# Exploring a nanobody's interface with a DUF2283 protein

The target is a DUF2283 domain-containing protein from Bacteroidota, and this sequence may be one domain of it: MIEAVFISYKDGYFKFLFETGEEMVFEEVHPRALKQYDLKNDKSLIGKSFLVSFIEVIEDADEDFVIYRIESLKPL

The starting binder is a nanobody (VHH): DVQLVESGGGLVQPGGSLRLSCAASGFTLSDYNVGWFRQAPGKEREFIGSITPIGGPIFYAVSEKGRFTISRDNSKNTLYLQMNSLRPEDTAVYYCAASTGGFRRKSVDYWGQGTLVTVSS

This is the structural model for those sequences.
């Protein structure tokens, strides 16, 4: 897991700033994590730090379709 | 202007190795998700693997596990694909891509022109 700051939810993308200094966007967040941290609607989460894990998802029906999904968020 | 240019393709014998390069100009490659794809004759474009802006983890399609290695040299703004133990089935045009998000058809920011790899005895 890697430390990152939640920056925004915009245009269907979740943006995080990682401790490495780089930003990354994610198309999805695991439903369990979204239930615990409502990144889509809860503006108080902007600027909060999390330990983040994510995976790359390859769609079976379209092999050139690859997305990034957050699997877990833990508070710091 | 913005470009991705693949190079290093060619004719190679089965069991051989080849290193492909993808040079970016007009933008900083390390700010993007970057990856390799290939398209064999008569087939759809196929994901090989990618590297994220945070450097790791590197993601590989399961079918390419153990034979192909992706690396990035940020000082040269270049992505690499090392291919080992090549088989005739690896014959394809190889493309690099850069994207702010995932590699969806409409969301890929830049595609390279492709470099042909032919694996034949």
């Amino acid at each position: 897991m890697i430390e990152a700051v939640f920056i925004s939810y915009k245009d269907g993308y979740f943006k995080f700033l990682f401790e490495t200094g780089e930003e990354m966007v994610f198309e999805e967040v695991h439903p369990r994590a979204l239930k615990q941290y409502d990144l889509k609607n809860d503006k108080s989460l902007i600027g909060k730090s999390f330990l983040v894990s994510f995976i790359e998802v390859i769609e079976d029906a379209d092999e050139d379709f690859v997305i990034y999904r957050i699997e877990s968020l833990k508070p710091l | 202007d913005v470009q991705l240019v693949e190079s290093g393709g060619g004719l190679v014998q089965p069991g051989g190795s080849l290193r492909l390069s993808c040079a970016a100009s007009g933008f900083t490659l390390s700010d993007y998700n970057v990856g390799w794809f290939r398209q064999a004759p008569g087939k759809e474009r196929e994901f090989i693997g990618s590297i994220t802006p945070i450097g790791g983890p590197i993601f590989y399609a399961v079918s390419e596990k153990g034979r192909f290695t992706i690396s990035r040299d940020n000082s040269k703004n270049t992505l690499y694909l090392q291919m080992n133990s090549l088989r005739p089935e690896d014959t394809a045009v190889y493309y690099c891509a850069a994207s702010t998000g995932g590699f969806r058809r409409k969301s890929v920011d830049y595609w390279g022109q492709g470099t042909l790899v032919t694996v034949s005895s």

Residues are numbered sequentially along each chain, without an antibody numbering scheme. The site on the target combines strands carrying Phe18, Met24, Val25, Phe54 and Tyr68 with a loop running from Ala61 to Val66. It also has several acidic residues, including Glu22, Glu27, Glu56 and Asp64. The nanobody meets it with all three binding loops (CDR1, CDR2 and CDR3) and part of its framework.

Nothing here is measured: structures and binding effects alike are computational predictions. Each mutant makes one substitution in the best design so far and is compared with that design.

## S107A

The binder's Ser107, in CDR3, only grazes target Tyr13. Alanine removes its hydroxyl. Is binding impaired by S107A?

Prediction: No, binding is expected to be preserved.

Ala107 makes no consistent contact with the target, suggesting that the serine contributes little. The starting design stays in place.

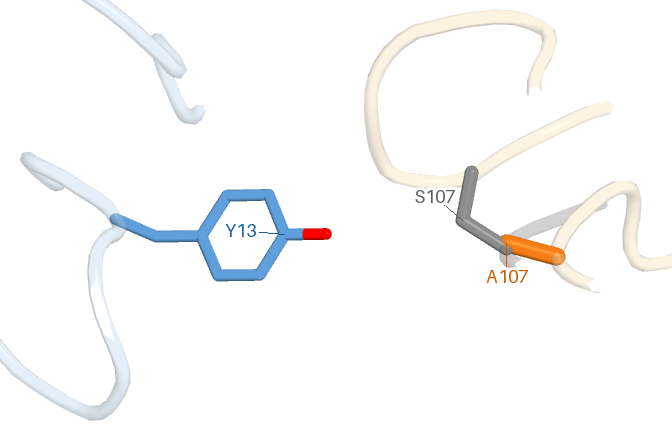
S107A beside target Tyr13, with the old side chain in gray, the new one in orange and the target residue in blue. Only one of the repeated predictions is pictured each time, with dashes for its possible hydrogen bonds; the description keeps to bonds found in a majority of the models.

## R104N

Arg104 in CDR3 rests against target Glu27, Phe65 and Ile67. Suppose a shorter, uncharged asparagine replaces it. What happens to binding?

Prediction: It would probably weaken sharply.

The mutant has no reliably modelled binding position, so its contacts are unknown. The starting design may depend on arginine's reach or its positive charge near Glu27. Arg104 stays.

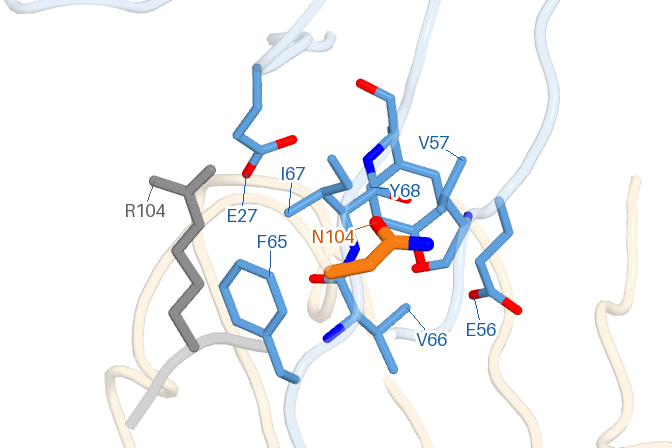
R104N overlaid on the earlier design's pose, with target residues including Glu27, Phe65 and Ile67.

## F59Y

Phe59 in CDR2 lies against target Phe54, Glu56 and Tyr68. Tyrosine adds a hydroxyl to the tip of its ring. What is the verdict on F59Y?

Prediction: Strongly detrimental.

No convincing complex emerges. One possibility is that the hydroxyl lacks room, or loses its surrounding water without finding a hydrogen-bond partner. The substitution is dropped.

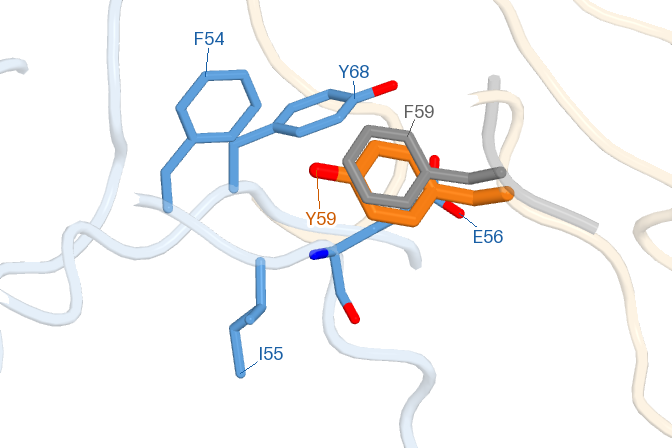
F59Y overlaid on the earlier design's pose, beside target Phe54, Ile55, Glu56 and Tyr68.

## T52I

Thr52 in CDR2 nestles among target Met24, Phe54 and Tyr68. With a larger, nonpolar isoleucine here, would the complex be more or less stable?

Prediction: Less stable, as modelled.

The mutant's placement is uncertain. Hydrophobic neighbors might seem to invite isoleucine, but threonine may already fill the available space. Thr52 is retained.

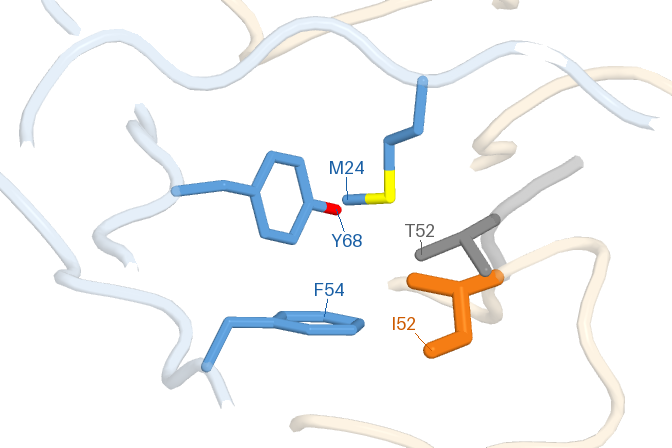
T52I among target Met24, Phe54 and Tyr68.

## R104L

This mutant puts hydrophobic leucine in place of CDR3's Arg104, which touches target Glu27, Phe65 and Ile67. Should R104L be considered a gain-of-binding variant?

Prediction: No, it loses a great deal of predicted binding.

There is no dependable pose to inspect. Neither a polar nor a hydrophobic replacement serves in the starting design, which points to what both lack: arginine's length and charge. The design is unchanged.

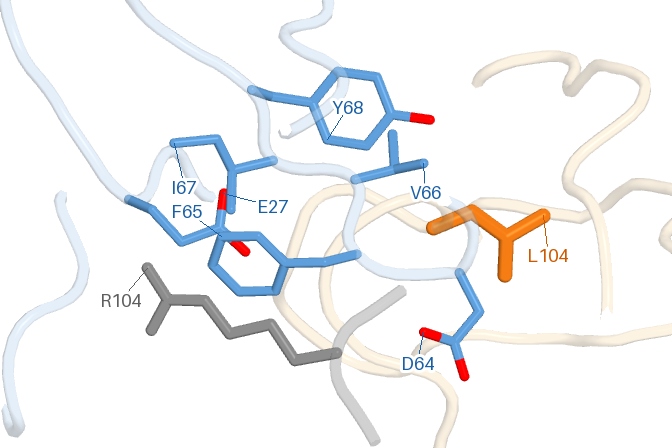
R104L overlaid on the earlier design's pose, with target residues including Glu27, Asp64, Phe65 and Ile67.

## G102N

Gly102 in CDR3 makes a backbone hydrogen bond to target Glu27. Asparagine adds a polar side chain. How does G102N stack up against the best design so far?

Prediction: Far behind it on computed binding.

The binder cannot be placed with confidence. A side chain may crowd the target here, or the loop may need a bend that glycine adopts most easily. Glycine stays.

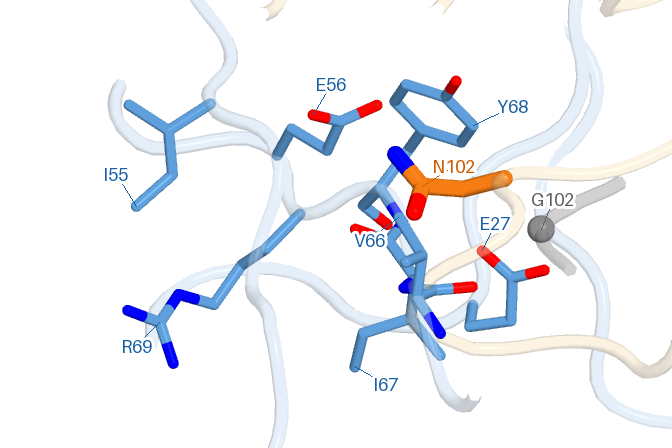
G102N overlaid on the earlier design's pose, with target residues including Glu27, Ile67 and Tyr68.

## F59E

Glutamate replaces the CDR2 ring that contacts target Phe54, Glu56 and Tyr68. Is binding impaired by F59E?

Prediction: Yes, modelled binding is severely impaired.

The new contacts cannot be established, though losing aromatic packing and adding negative charge near Glu56 are plausible costs. Since tyrosine also fares badly, the position seems to prefer a wholly nonpolar ring. Phe59 remains.

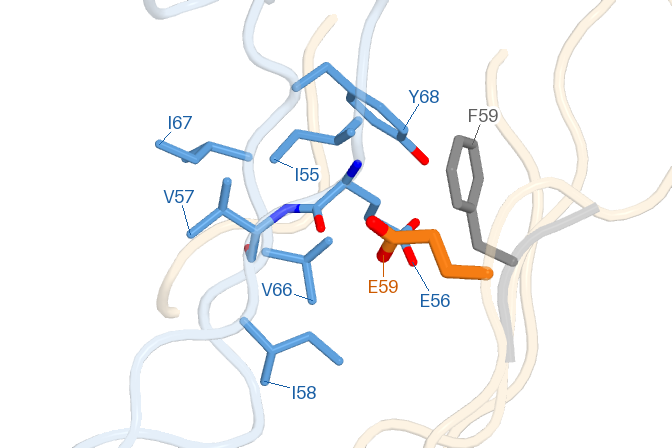
F59E overlaid on the earlier design's pose, with target residues including Glu56, Val66 and Tyr68.

## T100I

Thr100 in CDR3 just brushes target Val25. Suppose isoleucine takes its place. What happens to binding?

Prediction: It would likely improve.

Ile100 settles against Val25, while the binder's Arg104 loses its packing against target Glu27. Isoleucine keeps threonine's branched shape but trades the hydroxyl for more hydrocarbon, which probably covers the valine better. T100I is carried forward.

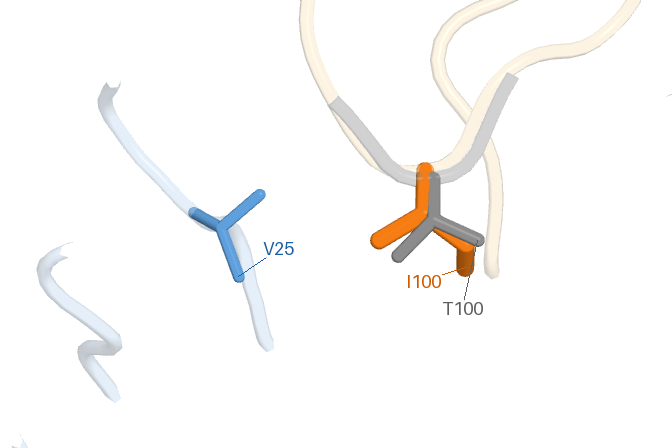
T100I beside target Val25.

## F103L

Phe103 in CDR3 leans on target Val66, and their backbones share a hydrogen bond. Leucine is also hydrophobic, but smaller and not aromatic. What is the verdict on F103L?

Prediction: Highly detrimental.

No trustworthy bound arrangement is found. Leucine could in principle make the same backbone bond, so the loss likely reflects the ring's role in packing or in shaping the loop. Phe103 is kept.

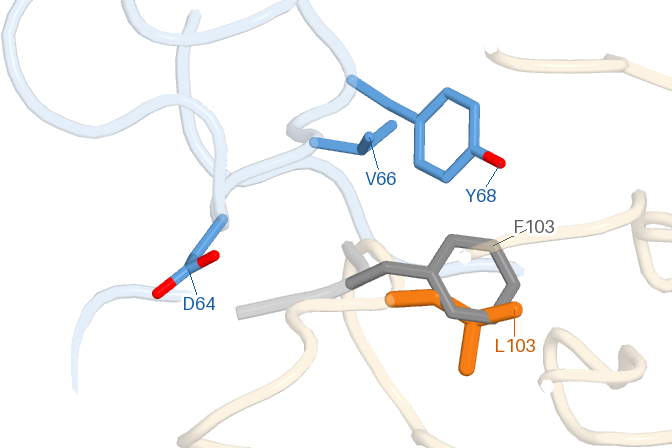
F103L with target Asp64, Val66 and Tyr68.

## R104N alongside T100I

With Ile100 present, the binder's Arg104 contacts target Phe65 and Ile67. If asparagine goes in now, is the complex more or less stable?

Prediction: About equally stable in the calculation.

Asn104 sits against Phe65 and forms a backbone-to-backbone hydrogen bond with target Asp64. The earlier R104N mutant differs only at position 100, so Ile100 appears to reduce the dependence on arginine, perhaps by giving CDR3 another anchor. With no clear gain, Arg104 stays.

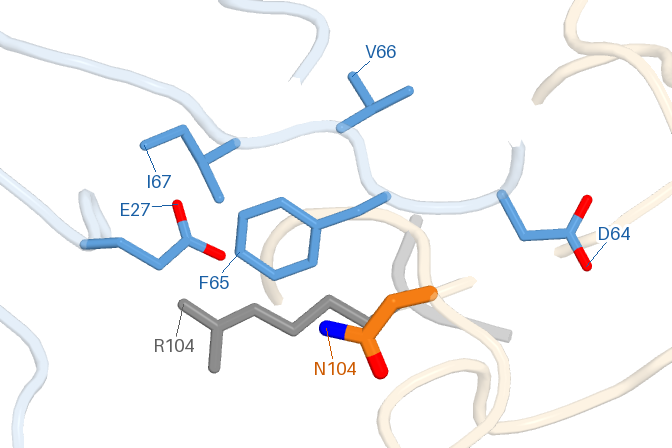
R104N with target Glu27, Asp64, Phe65, Val66 and Ile67.

## S30T

Ser30 in CDR1 makes glancing contact with target Glu22. Threonine adds a methyl group. Does S30T count as a gain-of-binding variant?

Prediction: No, the expected effect on binding is neutral.

Thr30 touches Glu22 just as lightly, so the methyl apparently adds nothing useful. It is not adopted.

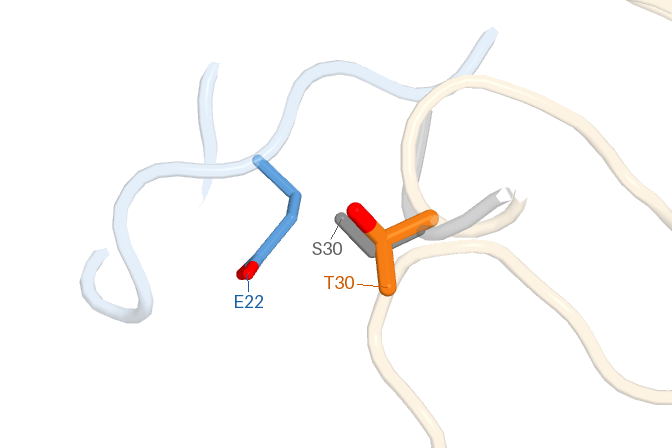
S30T beside target Glu22.

## G102L

Bulky leucine replaces Gly102, the CDR3 residue with a backbone hydrogen bond to target Glu27. How does G102L compare with the best design so far?

Prediction: Its modelled binding falls far behind.

How the mutant would sit on the target is unclear. Polar asparagine and nonpolar leucine both do poorly, suggesting a constraint of space or backbone shape. Gly102 remains.

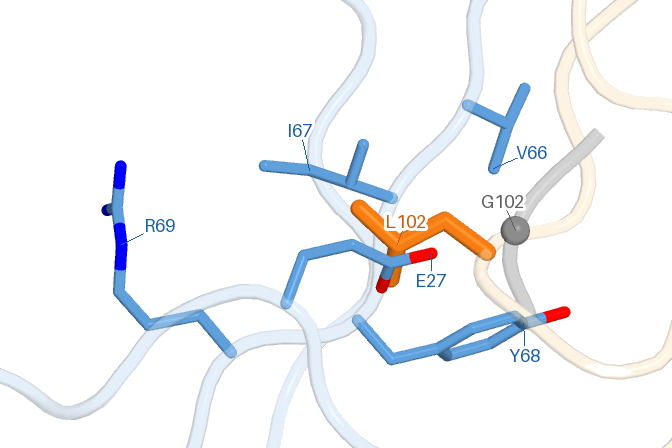
G102L overlaid on the earlier design's pose, with target Glu27, Val66, Ile67, Tyr68 and Arg69.

## D31S

Asp31 in CDR1 lies close to target Glu22, and both are negatively charged. Serine is small, polar and neutral. Is binding impaired by D31S?

Prediction: Not at all; predicted binding is greatly enhanced.

Ser31 only skims target Glu23, so the benefit probably comes from relieving repulsion. Contacts also shift elsewhere and may contribute. The binder's framework residues Phe37 and Phe47 pick up target Phe65, and its Phe59 trades target Phe54 for Val66. Meanwhile, target Glu56 loses its contact with binder Phe47 and its hydrogen bond with binder Ser50. D31S is carried forward with T100I.

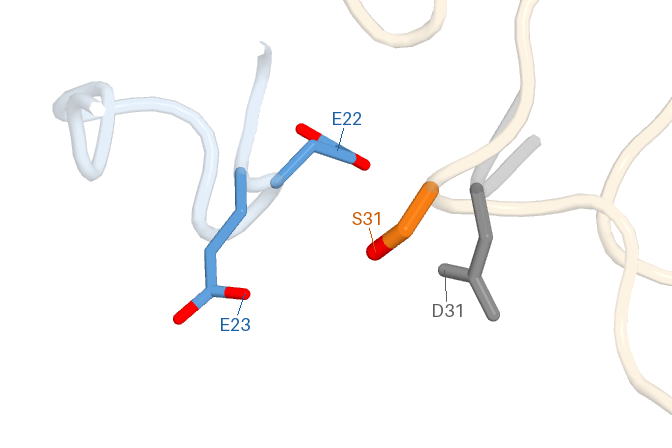
D31S beside target Glu22 and Glu23.

## I54L

Ile54 in CDR2 presses against target Phe18 and Phe54. Suppose it becomes leucine, the same size but branched differently. What happens to binding?

Prediction: It would probably become much weaker.

Leu54 keeps both contacts and adds target Met24, and binder Ser50 regains its hydrogen bond to target Glu56. However, binder Thr52 parts from target Phe54, and binder Lys106 loses a backbone hydrogen bond to target Glu63. The new shape may displace its neighbors, but these mixed changes do not clearly explain so large a loss. Ile54 stays.

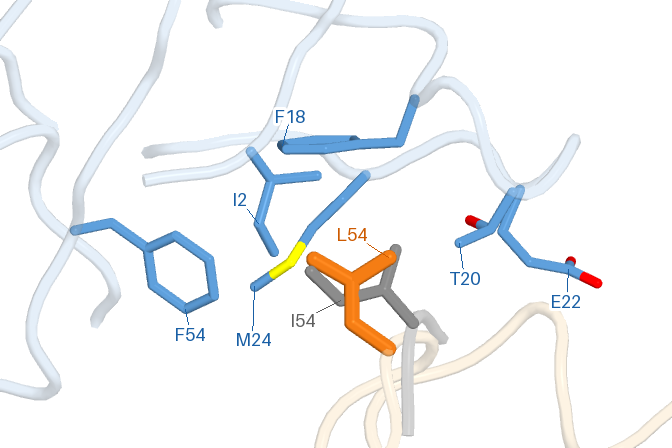
I54L with target residues including Phe18, Met24 and Phe54.

## S30G

Glycine removes the side chain of CDR1's Ser30, which lightly touches target Glu22. What is the verdict on S30G?

Prediction: Neutral.

Gly30 keeps a faint contact with Glu22, suggesting that the serine side chain is dispensable. The best design so far is unchanged.

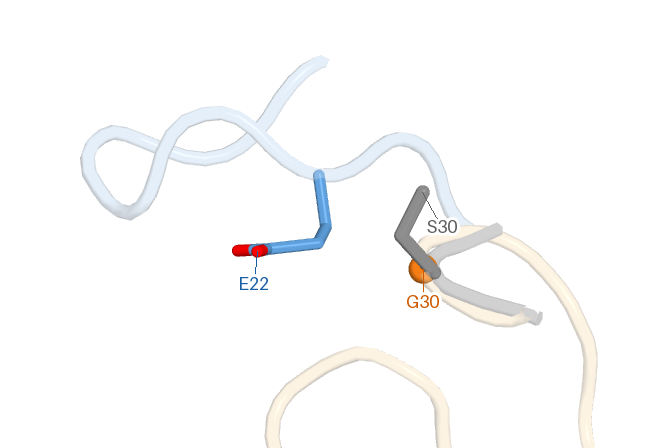
S30G beside target Glu22.

## P57S

Pro57 in CDR2 rests on target Phe54 and Glu56. With a more flexible serine here, would the complex be more or less stable?

Prediction: Much less stable, as computed.

Ser57 has no lasting contact with the target. Binder Phe37 and Phe47 also lose target Phe65, and binder Thr52 loses target Met24. New contacts from binder Pro53, Ile100 and Arg104, to target Glu22, Val25 and Phe65 respectively, do not compensate. Proline likely supplies both packing surface and stiffness to CDR2, and it is retained.

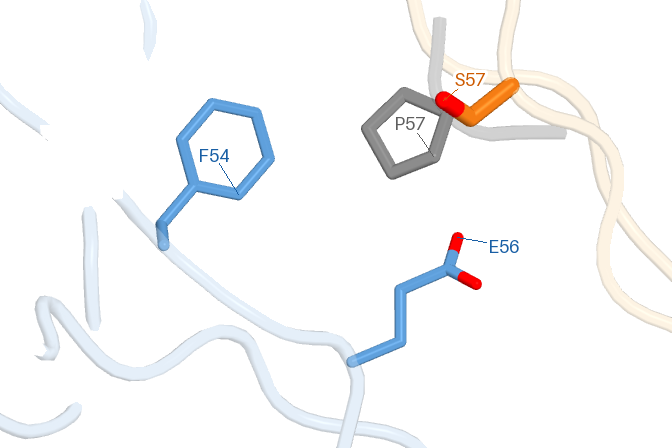
P57S beside target Phe54 and Glu56.

## S30L

Leucine offers a longer, nonpolar side chain in place of CDR1's Ser30, which only just reaches target Glu22. Should S30L be considered a gain-of-binding variant?

Prediction: No, computed binding is about the same.

Leu30 now lies against Glu22, and binder Arg105 gains contact with target Asp62. Extra contact need not help, perhaps because a charged residue offers leucine little hydrophobic reward. Ser30 stays.

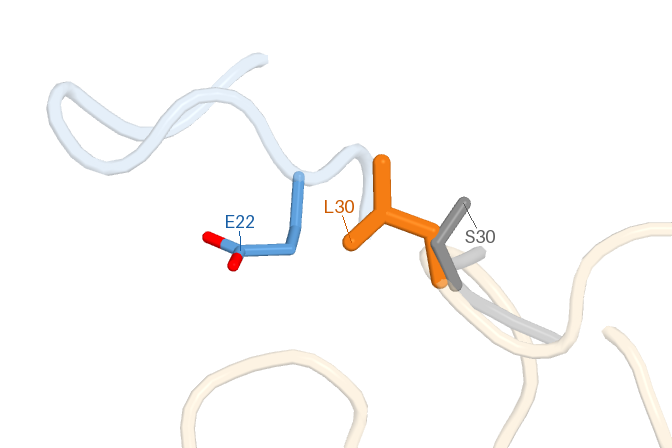
S30L beside target Glu22.

## The final design: T100I and D31S

The best design overall carries T100I and D31S. Its predicted binding is far better than that of the starting design, and its interface is modelled with moderate confidence.

Final sequence: DVQLVESGGGLVQPGGSLRLSCAASGFTLSSYNVGWFRQAPGKEREFIGSITPIGGPIFYAVSEKGRFTISRDNSKNTLYLQMNSLRPEDTAVYYCAASIGGFRRKSVDYWGQGTLVTVSS

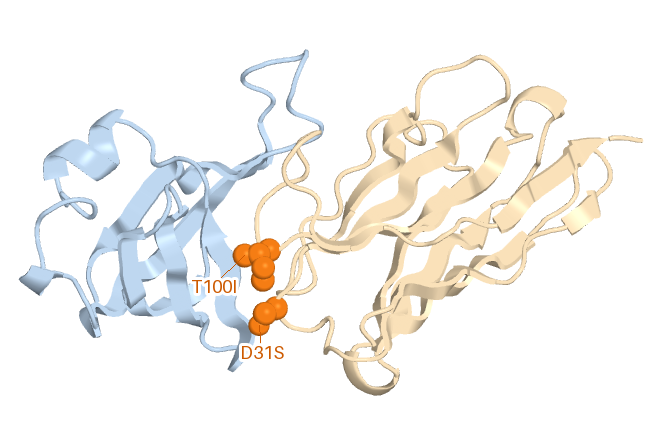
The whole final complex, with the target in pale blue, the binder in pale orange and the side chains changed by D31S and T100I as orange spheres.

## What this target wants from a binder

The predictions favor a closely fitted CDR2 over the target's hydrophobic strand residues: compact Thr52, branched Ile54 and rigid Pro57, with the nonpolar ring of Phe59 against target Glu56 and Val66. Even conservative substitutions such as I54L and F59Y are costly. Framework Phe37 and Phe47 add contacts with target Phe65, though neither is tested by substitution.

In CDR3, the predictions favor hydrophobic isoleucine at 100, introduced beside target Val25, glycine at 102, and an aromatic Phe103 against target Phe65 and Val66. Binder Arg104, Arg105 and Lys106 engage the target's acidic loop, with Arg104 forming a salt bridge to Asp64 in the final model. Arginine is the safer choice at 104, although asparagine is tolerated in the T100I mutant.

In CDR1, neutral serine is favored at 31, while position 30, like CDR3's 107, seems indifferent to the substitutions tried. The main things the predictions discourage are negative charge near target Glu22, a side chain at binder position 102, loss of the Phe103 ring, and changes to the shape of CDR2's packing residues.